# Substitutions in a nanobody designed against the ribonuclease P protein component

The starting design was a nanobody modelled against the protein component of ribonuclease P, which it met mainly through its CDR2 and CDR3 loops. All structures, and the direction of every change in binding, came from computation and were not checked by experiment.

Target sequence: MSLKISCLTKGKDFDQIFKCGRSYYSSYFGLKILPSQTETSRLGIVISGKVSKKARERNQLKRRIREFFRLEIGKLKPGYDFLVIALPGAADKKYRDMVALLRQSLDRLKLLK

Starting nanobody, numbered sequentially along the chain: EVQLVESGGGLVQPGGSLRLSCAASGFTFKIYIDSWVRQAPGKGLEWIGRIEPYDITYYNPSLKSLVTISRDNSKNTLYLQMNSLRAEDTATYYCARQVPGPDGVIDLNVLKANYWGQGTTVTVSS

The predicted pose of the binder on its target:
């Protein structure tokens, strides 16, 4: 699932700015949450170009992030779309370390039940 | 002590290009989001785009092909490159910086930005 950021539209309607979500940056991941315009939460993943030049590593990291959210979605408050931004060093993290950082980020954003 | 100062505005002919600068000083935050916003005469604020940690950029879709936001961390300076300028690009251009609150969270609404520059005026006219 891919999330597109749509906080702002054309500059005539500044009310869309108030629909921008919130973000939290840990050491290796940025996490943004936006109010969902649908009943179904969506997940977007952006791998920074500084994370890895190897497509295999970027795809593996993307799969691990998706797996985390697939397993955790039932434990999260509904009504939000998520955007995960992998930062330099993220590809070198063990799965457990990635999980800890993502759960910390979700906790700071008040999304854990 | 904490300041954002825009510069680089002025008169430019239609079709021209211009690079605006926003110099930041007095900040101690490691994590922040910088935005460019403009206001044409008699109009509301229009968000142009933002640059986030690790130089990840987002743009207003209506302006995406016309602008580029970049940052030089060694000079603590934010840039807005504008190309193919038109009369409707006449506006005062502002930079804004959003920083984390006590919980480490940044509200992405640019209207809640903690710091704003004074603006620099761009006039596109023959």
């Amino acid at each position: 699932m891919s999330l597109k950021i749509s906080c702002l539209t054309k500059g005539k309607d500044f009310d869309q700015i108030f629909k921008c979500g919130r973000s939290y940056y840990s050491s290796y991941f940025g996490l943004k949450i936006l109010p969902s315009q649908t009943e179904t939460s969506r997940l977007g993943i952006v791998i920074s170009g500084k994370v890895s030049k190897k497509a295999r590593e970027r795809n593996q990291l993307k799969r691990r992030i998706r797996e985390f959210f697939r397993l955790e979605i039932g434990k999260l408050k509904p009504g939000y779309d998520f955007l995960v931004i992998a930062l330099p060093g993220a590809a070198d993290k063990k799965y457990r370390d990635m999980v800890a950082l993502l759960r910390q980020s979700l906790d700071r954003l008040k999304l854990l039940k | 002590e904490v300041q954002l100062v825009e510069s680089g505005g002025g008169l430019v002919q239609p079709g021209g290009s211009l690079r605006l600068s926003c110099a930041a000083s007095g900040f101690t935050f490691k994590i922040y989001i910088d935005s460019w916003v403009r206001q044409a005469p008699g109009k509301g604020l229009e968000w142009i785009g933002r640059i986030e940690p690790y130089d990840i950029t987002y743009y207003n879709p209506s302006l995406k092909s016309l602008v580029t936001i970049s940052r030089d961390n060694s000079k603590n300076t934010l840039y807005l490159q504008m190309n193919s300028l038109r009369a409707e690009d006449t506006a005062t251009y502002y930079c804004a910086r959003q920083v984390p609150g006590p919980d480490g969270v940044i509200d992405l609404n640019v209207l809640k930005a903690n710091y704003w520059g004074q603006g620099t005026t761009v006039t596109v006219s023959s």

In CDR3, Ile106 and Leu108 formed backbone-to-backbone hydrogen bonds with target Ser23 and Gly21, respectively. Binder Ile31 and Pro53 rested against target Tyr25, while target Lys32 lay near both an opposite charge, binder Glu52, and a like charge, binder Arg50. Each mutant was made from, and compared with, the best design so far, called the reference.

1. Glycine 104 to tyrosine was combined with leucine 108 to aspartate in CDR3. Gly104 had grazed target Ser23 and Tyr24, and Leu108 had packed against target Gly21, Arg22, Ser23 and Lys32. The mutant was predicted to bind far worse. It could not be placed reliably on the target, and neither substitution could be blamed alone.

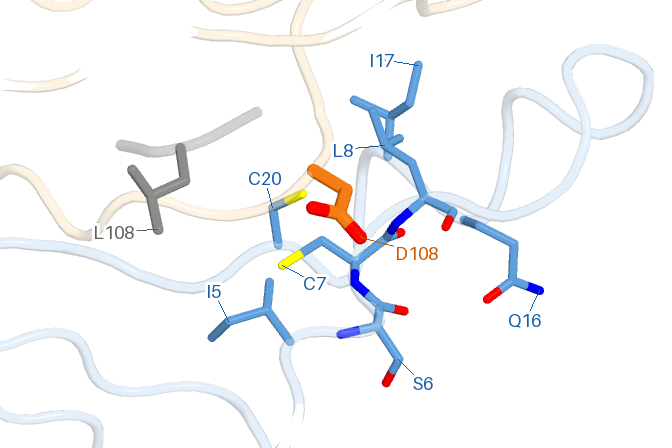
Leucine 108 to aspartate, overlaid on the reference pose near target Cys7, Ile17 and Cys20, with the old side chain gray, the new one orange and target residues blue. Here and below, any dashes link polar atoms that lie close in one sampled model; some don't hold up in repeat predictions, and the text doesn't count them.

2. The substitution leucine 111 to aspartate altered a CDR3 residue with no stable target contact. A large predicted loss followed. No dependable binding arrangement emerged, and the old contacts offered no explanation.

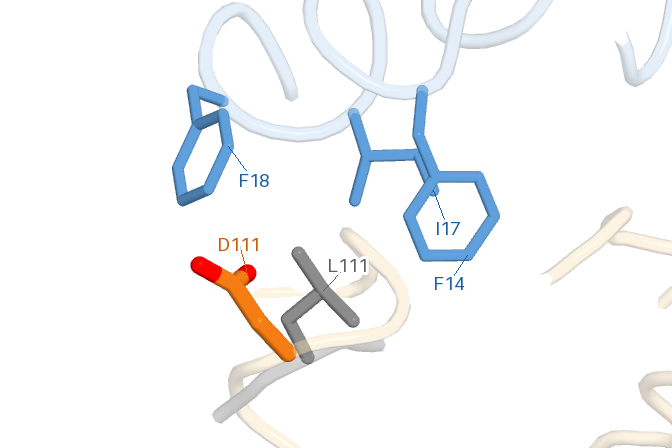
Leucine 111 to aspartate, overlaid on the reference pose near target Phe14, Ile17 and Phe18.

3. Valine 105, which lay in CDR3 against target Arg22 and Leu109, was changed to lysine. Predicted binding was much worse, and the pose became uncertain. A positive side chain probably suited neither the like-charged arginine nor the nonpolar leucine.

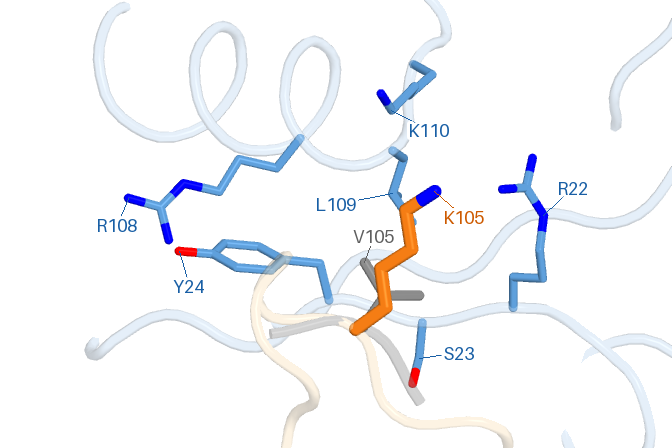
Valine 105 to lysine, with target Arg22, Arg108, Leu109 and Lys110.

4. Proline 53 to asparagine in CDR2 was paired with aspartate 107 to lysine in CDR3. The proline had rested on target Tyr25, and the aspartate had brushed target Gly21 and Arg22. The pair gave a predicted loss. Asn53 held no steady contact, and Lys107 only skimmed target Gly21. Lost ring packing or added positive charge near the arginine could have been responsible.

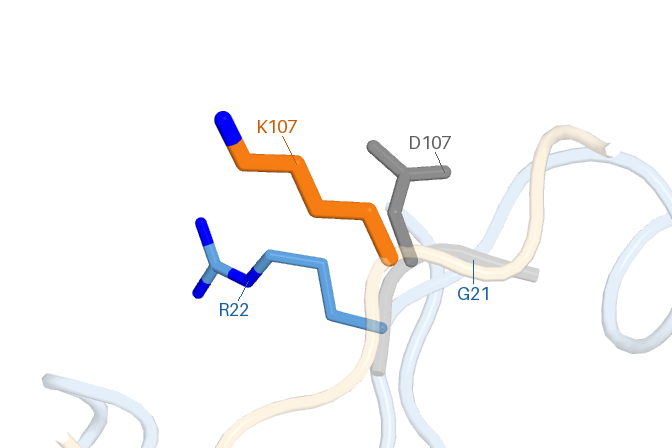
Aspartate 107 to lysine, with target Gly21 and Arg22.

5. Glutamate 52 to tryptophan replaced the CDR2 residue that hydrogen-bonded to target Tyr25 and formed a salt bridge with target Lys32. This mutant was predicted to bind far worse and had no reliable placement. The bulky indole may have been too large to fit and make up for the polar contacts it removed.

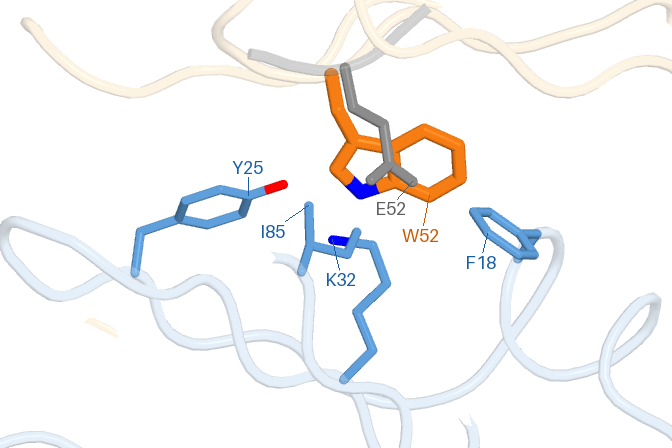
Glutamate 52 to tryptophan, with target Phe18, Tyr25, Lys32 and Ile85.

6. Proline 53, the CDR2 neighbour of target Tyr25, was changed to tyrosine. Binding was predicted to worsen. The new ring still met Tyr25, so the cost may have come from losing proline's compact shape or its restraint on the loop backbone.

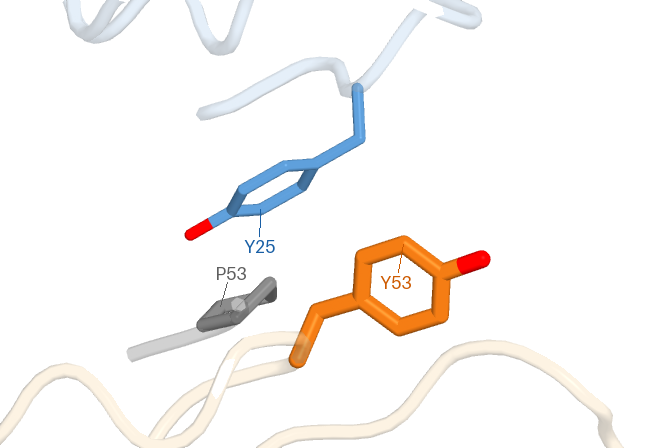
Proline 53 to tyrosine, beside target Tyr25.

7. Tyrosine 58 to phenylalanine removed a hydroxyl from a CDR2 residue in marginal contact with target Lys32 and Ile85. Predicted binding was essentially unchanged, and the starting design remained the reference. Phe58 packed against target Ile5, Lys32 and Leu83, while binder Trp47 and Leu111 reached target Cys7 and Ile17, respectively. The added contacts brought no evident benefit.

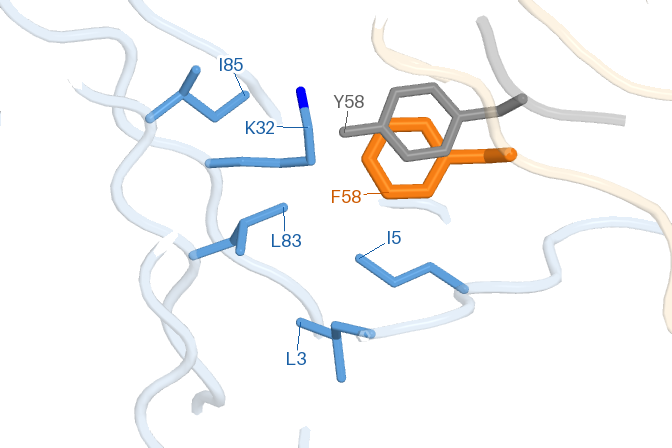
Tyrosine 58 to phenylalanine, with target Ile5, Lys32, Leu83 and Ile85.

8. Tyrosine 54 to glycine deleted a CDR2 side chain that had leaned on target Leu87 and Pro88. The result was a predicted gain, and this mutant became the reference. The backbone of Gly54 hydrogen-bonded to target Ser48. Glycine's small size and flexibility plausibly let the loop settle closer, outweighing the lost packing.

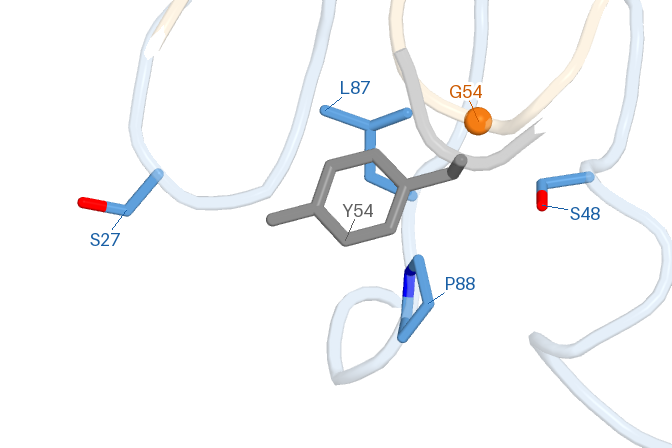
Tyrosine 54 to glycine, with target Ser48, Leu87 and Pro88.

9. Asparagine 114, a CDR3 residue lacking any persistent target contact, was changed to aspartate. The predicted loss was large. Asp114 made no lasting contact either, but the nanobody adopted a different pose, which local contacts did not explain.

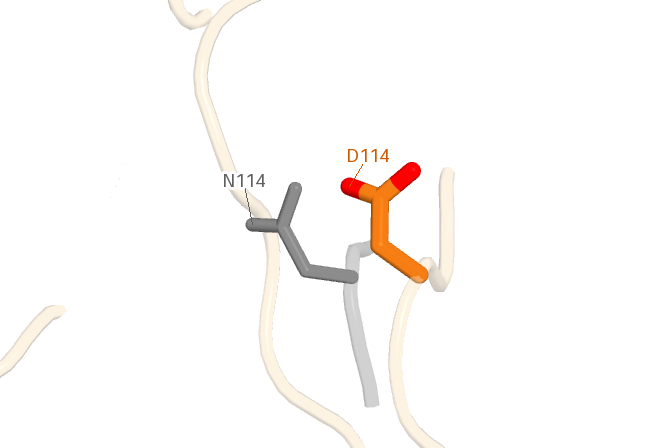
Asparagine 114 to aspartate, with the earlier binder overlaid on the mutant's pose and no target residue near enough to draw.

10. Glutamate 52 to phenylalanine removed the CDR2 hydrogen bond to target Tyr25 and the salt bridge to target Lys32. The mutant was predicted to bind better and became the reference, retaining Gly54. Phe52 packed against target Phe18, Lys32 and Ile85, and the pose shifted. Binder Trp47 now met target Lys19, binder Tyr58 met target Asp15, and binder Arg50 was no longer close to the positive charge of target Lys32. A single ring apparently fitted this largely nonpolar patch where tryptophan had not, and reduced repulsion may also have helped.

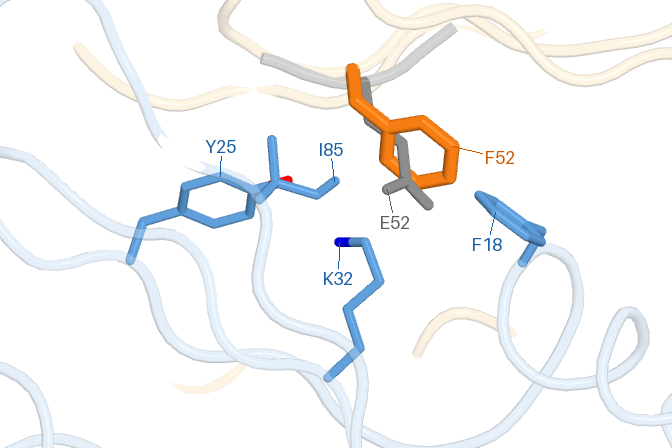
Glutamate 52 to phenylalanine, with target Phe18, Tyr25, Lys32 and Ile85.

11. Asparagine 114 to aspartate was repeated on the new reference, where the asparagine still had no regular target partner. Predicted binding stayed about level, and the substitution was not kept. Asp114 also lacked a partner, so its earlier cost seemed to depend on the surrounding design.

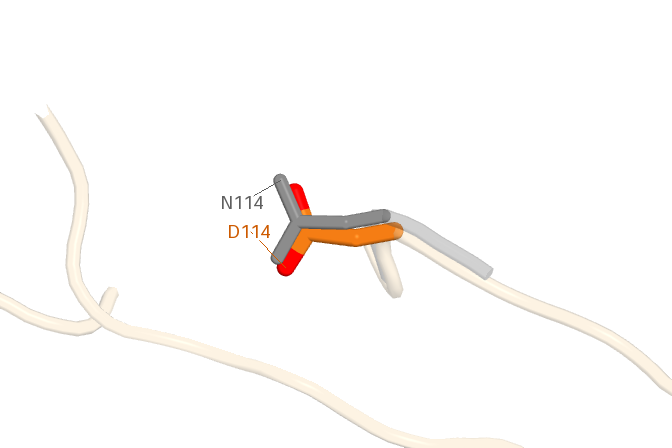
Asparagine 114 to aspartate, with no target residue within drawing range.

12. Phenylalanine 52 to tryptophan enlarged the CDR2 ring seated against target Phe18, Lys32 and Ile85. A large predicted loss resulted, with no trustworthy pose. Tryptophan had now fared poorly in two backgrounds, suggesting a size limit at this position.

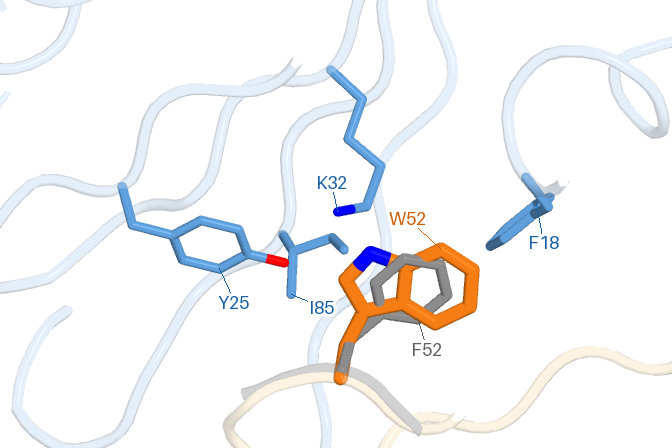
Phenylalanine 52 to tryptophan, with target Phe18, Tyr25, Lys32 and Ile85.

13. Aspartate 55 to tyrosine and tyrosine 58 to histidine were made together in CDR2. Asp55 had formed a salt bridge with target Lys50, and Tyr58 had lain against target Asp15, Phe18 and Lys19. The mutant was predicted to bind much worse. His58 kept those neighbours and hydrogen-bonded to target Asp15, whereas Tyr55 merely packed against the lysine. The lost salt bridge was a likely cause, although neither substitution was tested alone.

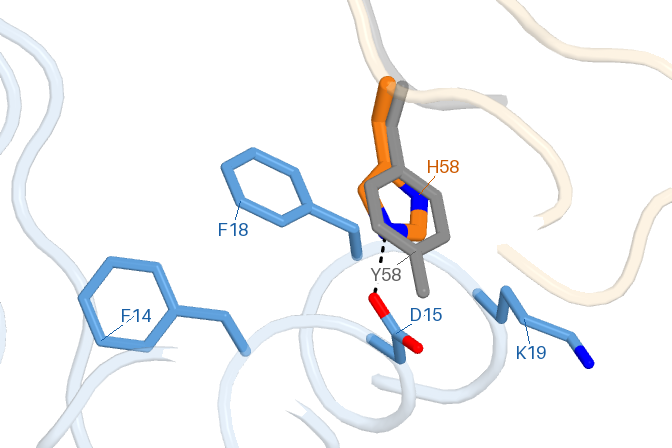
Tyrosine 58 to histidine, with target Asp15, Phe18 and Lys19.

14. Asparagine 109 to glutamine lengthened a CDR3 side chain that had only grazed target Lys19. Predicted binding fell sharply. Gln109 lightly touched target Lys19 and Cys20, a difference too small to explain the loss.

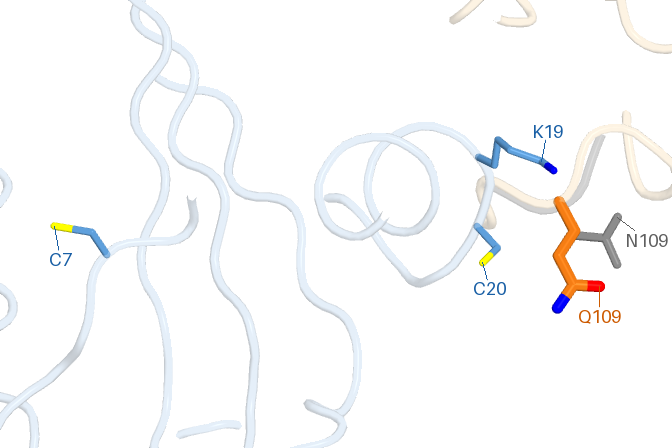
Asparagine 109 to glutamine, with target Cys7, Lys19 and Cys20.

15. Isoleucine 31 to valine in CDR1 accompanied arginine 50 to tyrosine in CDR2. Ile31 had contacted target Tyr25, and Arg50 had hydrogen-bonded to the backbone of target Phe18 and Lys19. Together they produced a predicted loss. Val31 kept its contact, while Tyr50 bonded to and packed against target Phe18 but lost the bond to Lys19. Other contacts rearranged, with binder Ile56 leaving target Val46 and binder Asn109 gaining a backbone bond to target Lys19. Arginine's ability to bridge neighbouring backbone groups may have mattered, though the smaller valine could also have contributed.

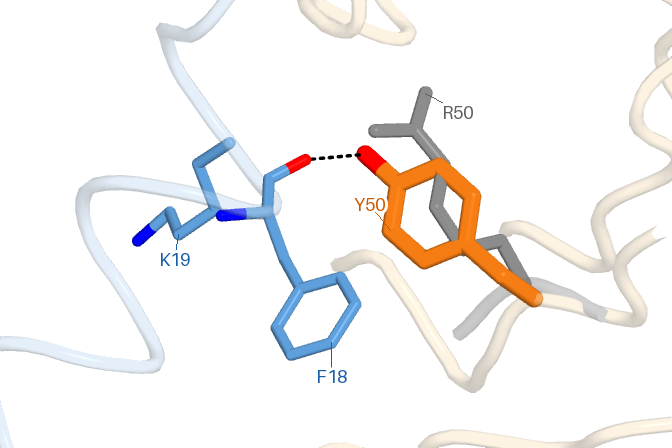
Arginine 50 to tyrosine, with target Phe18 and Lys19.

16. Leucine 108, lying in CDR3 against target Cys20, Gly21, Ser23 and Lys32, was changed to phenylalanine. The mutant was predicted to bind worse. Phe108 kept those contacts and the backbone bond to target Gly21 and also reached target Lys19, while binder Gly54 and Ile56 picked up contacts with target Ser48. These additions did not account for the loss, though the rigid ring may have fitted less comfortably.

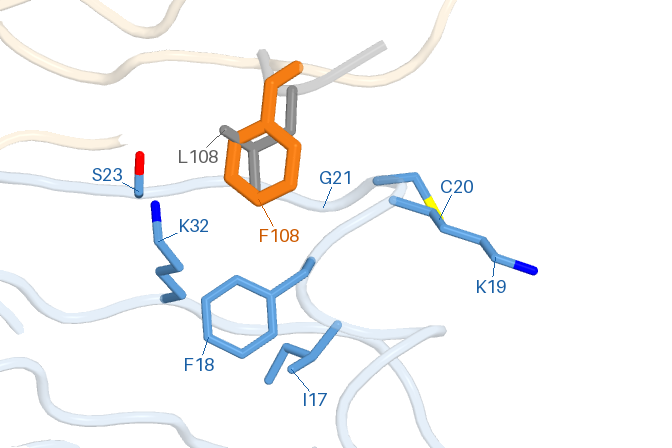
Leucine 108 to phenylalanine, with target Lys19, Cys20, Gly21, Ser23 and Lys32.

17. Asparagine 109 to tyrosine put a ring at the CDR3 position that skimmed target Lys19. The outcome was a large predicted loss, and no convincing complex was obtained. Together with the glutamine result, this suggested little tolerance for side chains larger than asparagine.

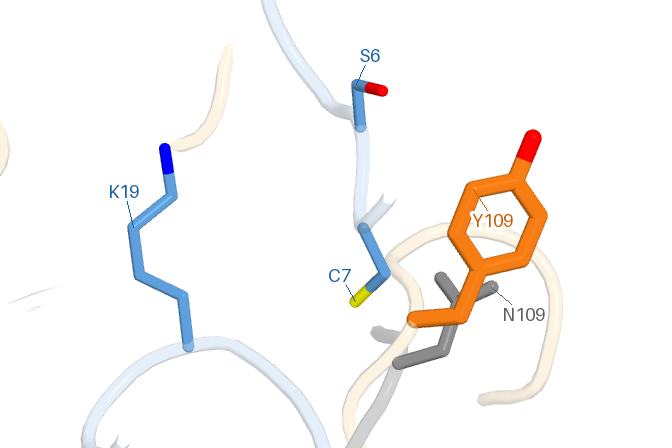
Asparagine 109 to tyrosine, overlaid on the reference pose near target Ser6, Cys7 and Lys19.

18. Leucine 108 to aspartate was combined with leucine 111 to aspartate in CDR3. Leu108 had touched target Cys20, Gly21, Ser23 and Lys32, while Leu111 had no consistent contact. The mutant was predicted to bind better and became the reference. Asp108 kept the backbone bond to target Gly21 and added a hydrogen bond to target Ser23 and a salt bridge with target Lys32. Asp111 lay against target Lys4 and Ile5. Binder Ile106 also reached target Tyr25, and binder Asn109 bonded to the backbone of target Gly21. Negative charge probably suited this lysine-rich surface, but the credit could not be divided. Both substitutions had featured in large predicted losses from the starting design, so they may have needed the shifted pose, or each other.

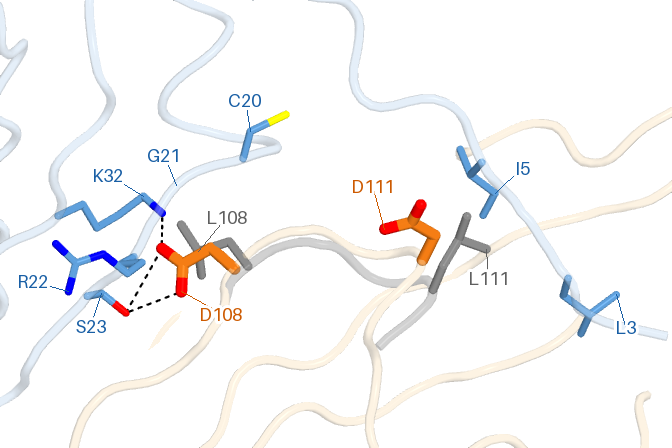
Leucine 108 to aspartate and leucine 111 to aspartate, with target Ile5, Gly21, Ser23 and Lys32.

Mutant 18 was the best design overall and was predicted to bind far better than the start, with a confidently modelled interface. It carried glutamate 52 to phenylalanine, tyrosine 54 to glycine, leucine 108 to aspartate and leucine 111 to aspartate.

Final nanobody: EVQLVESGGGLVQPGGSLRLSCAASGFTFKIYIDSWVRQAPGKGLEWIGRIFPGDITYYNPSLKSLVTISRDNSKNTLYLQMNSLRAEDTATYYCARQVPGPDGVIDDNVDKANYWGQGTTVTVSS

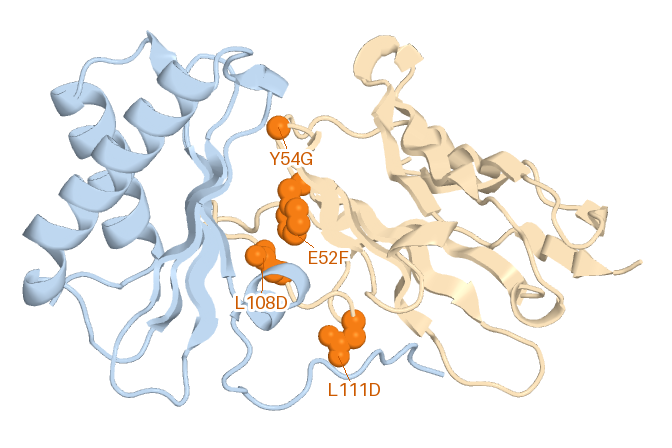
The final complex, with the target pale blue, the binder pale orange and side chains that differ from the start as orange spheres.

Against this target, the predictions favored a CDR2 with phenylalanine at position 52 on the patch formed by target Phe18, Lys32 and Ile85, proline at 53 against target Tyr25, and glycine at 54. Paired substitutions gave more tentative support to aspartate at 55 opposite target Lys50 and arginine at 50 along the backbone of target Phe18 and Lys19. Binder Tyr58 met the same helix, and framework residues Val37, Leu45 and Trp116 supplied nonpolar cover for target Leu3 and Ile5.

In CDR3, the predictions favored backbone pairing with target Gly21 and Ser23, a small nonpolar residue at 105, and asparagine at 109. With Phe52 and Gly54 in place, they also favored aspartates at 108 and 111 together, facing target Lys32 and Lys4. They weighed against lysine at binder position 105 and against extra bulk: tryptophan at 52, tyrosine at 53, phenylalanine at 108, and glutamine or tyrosine at 109.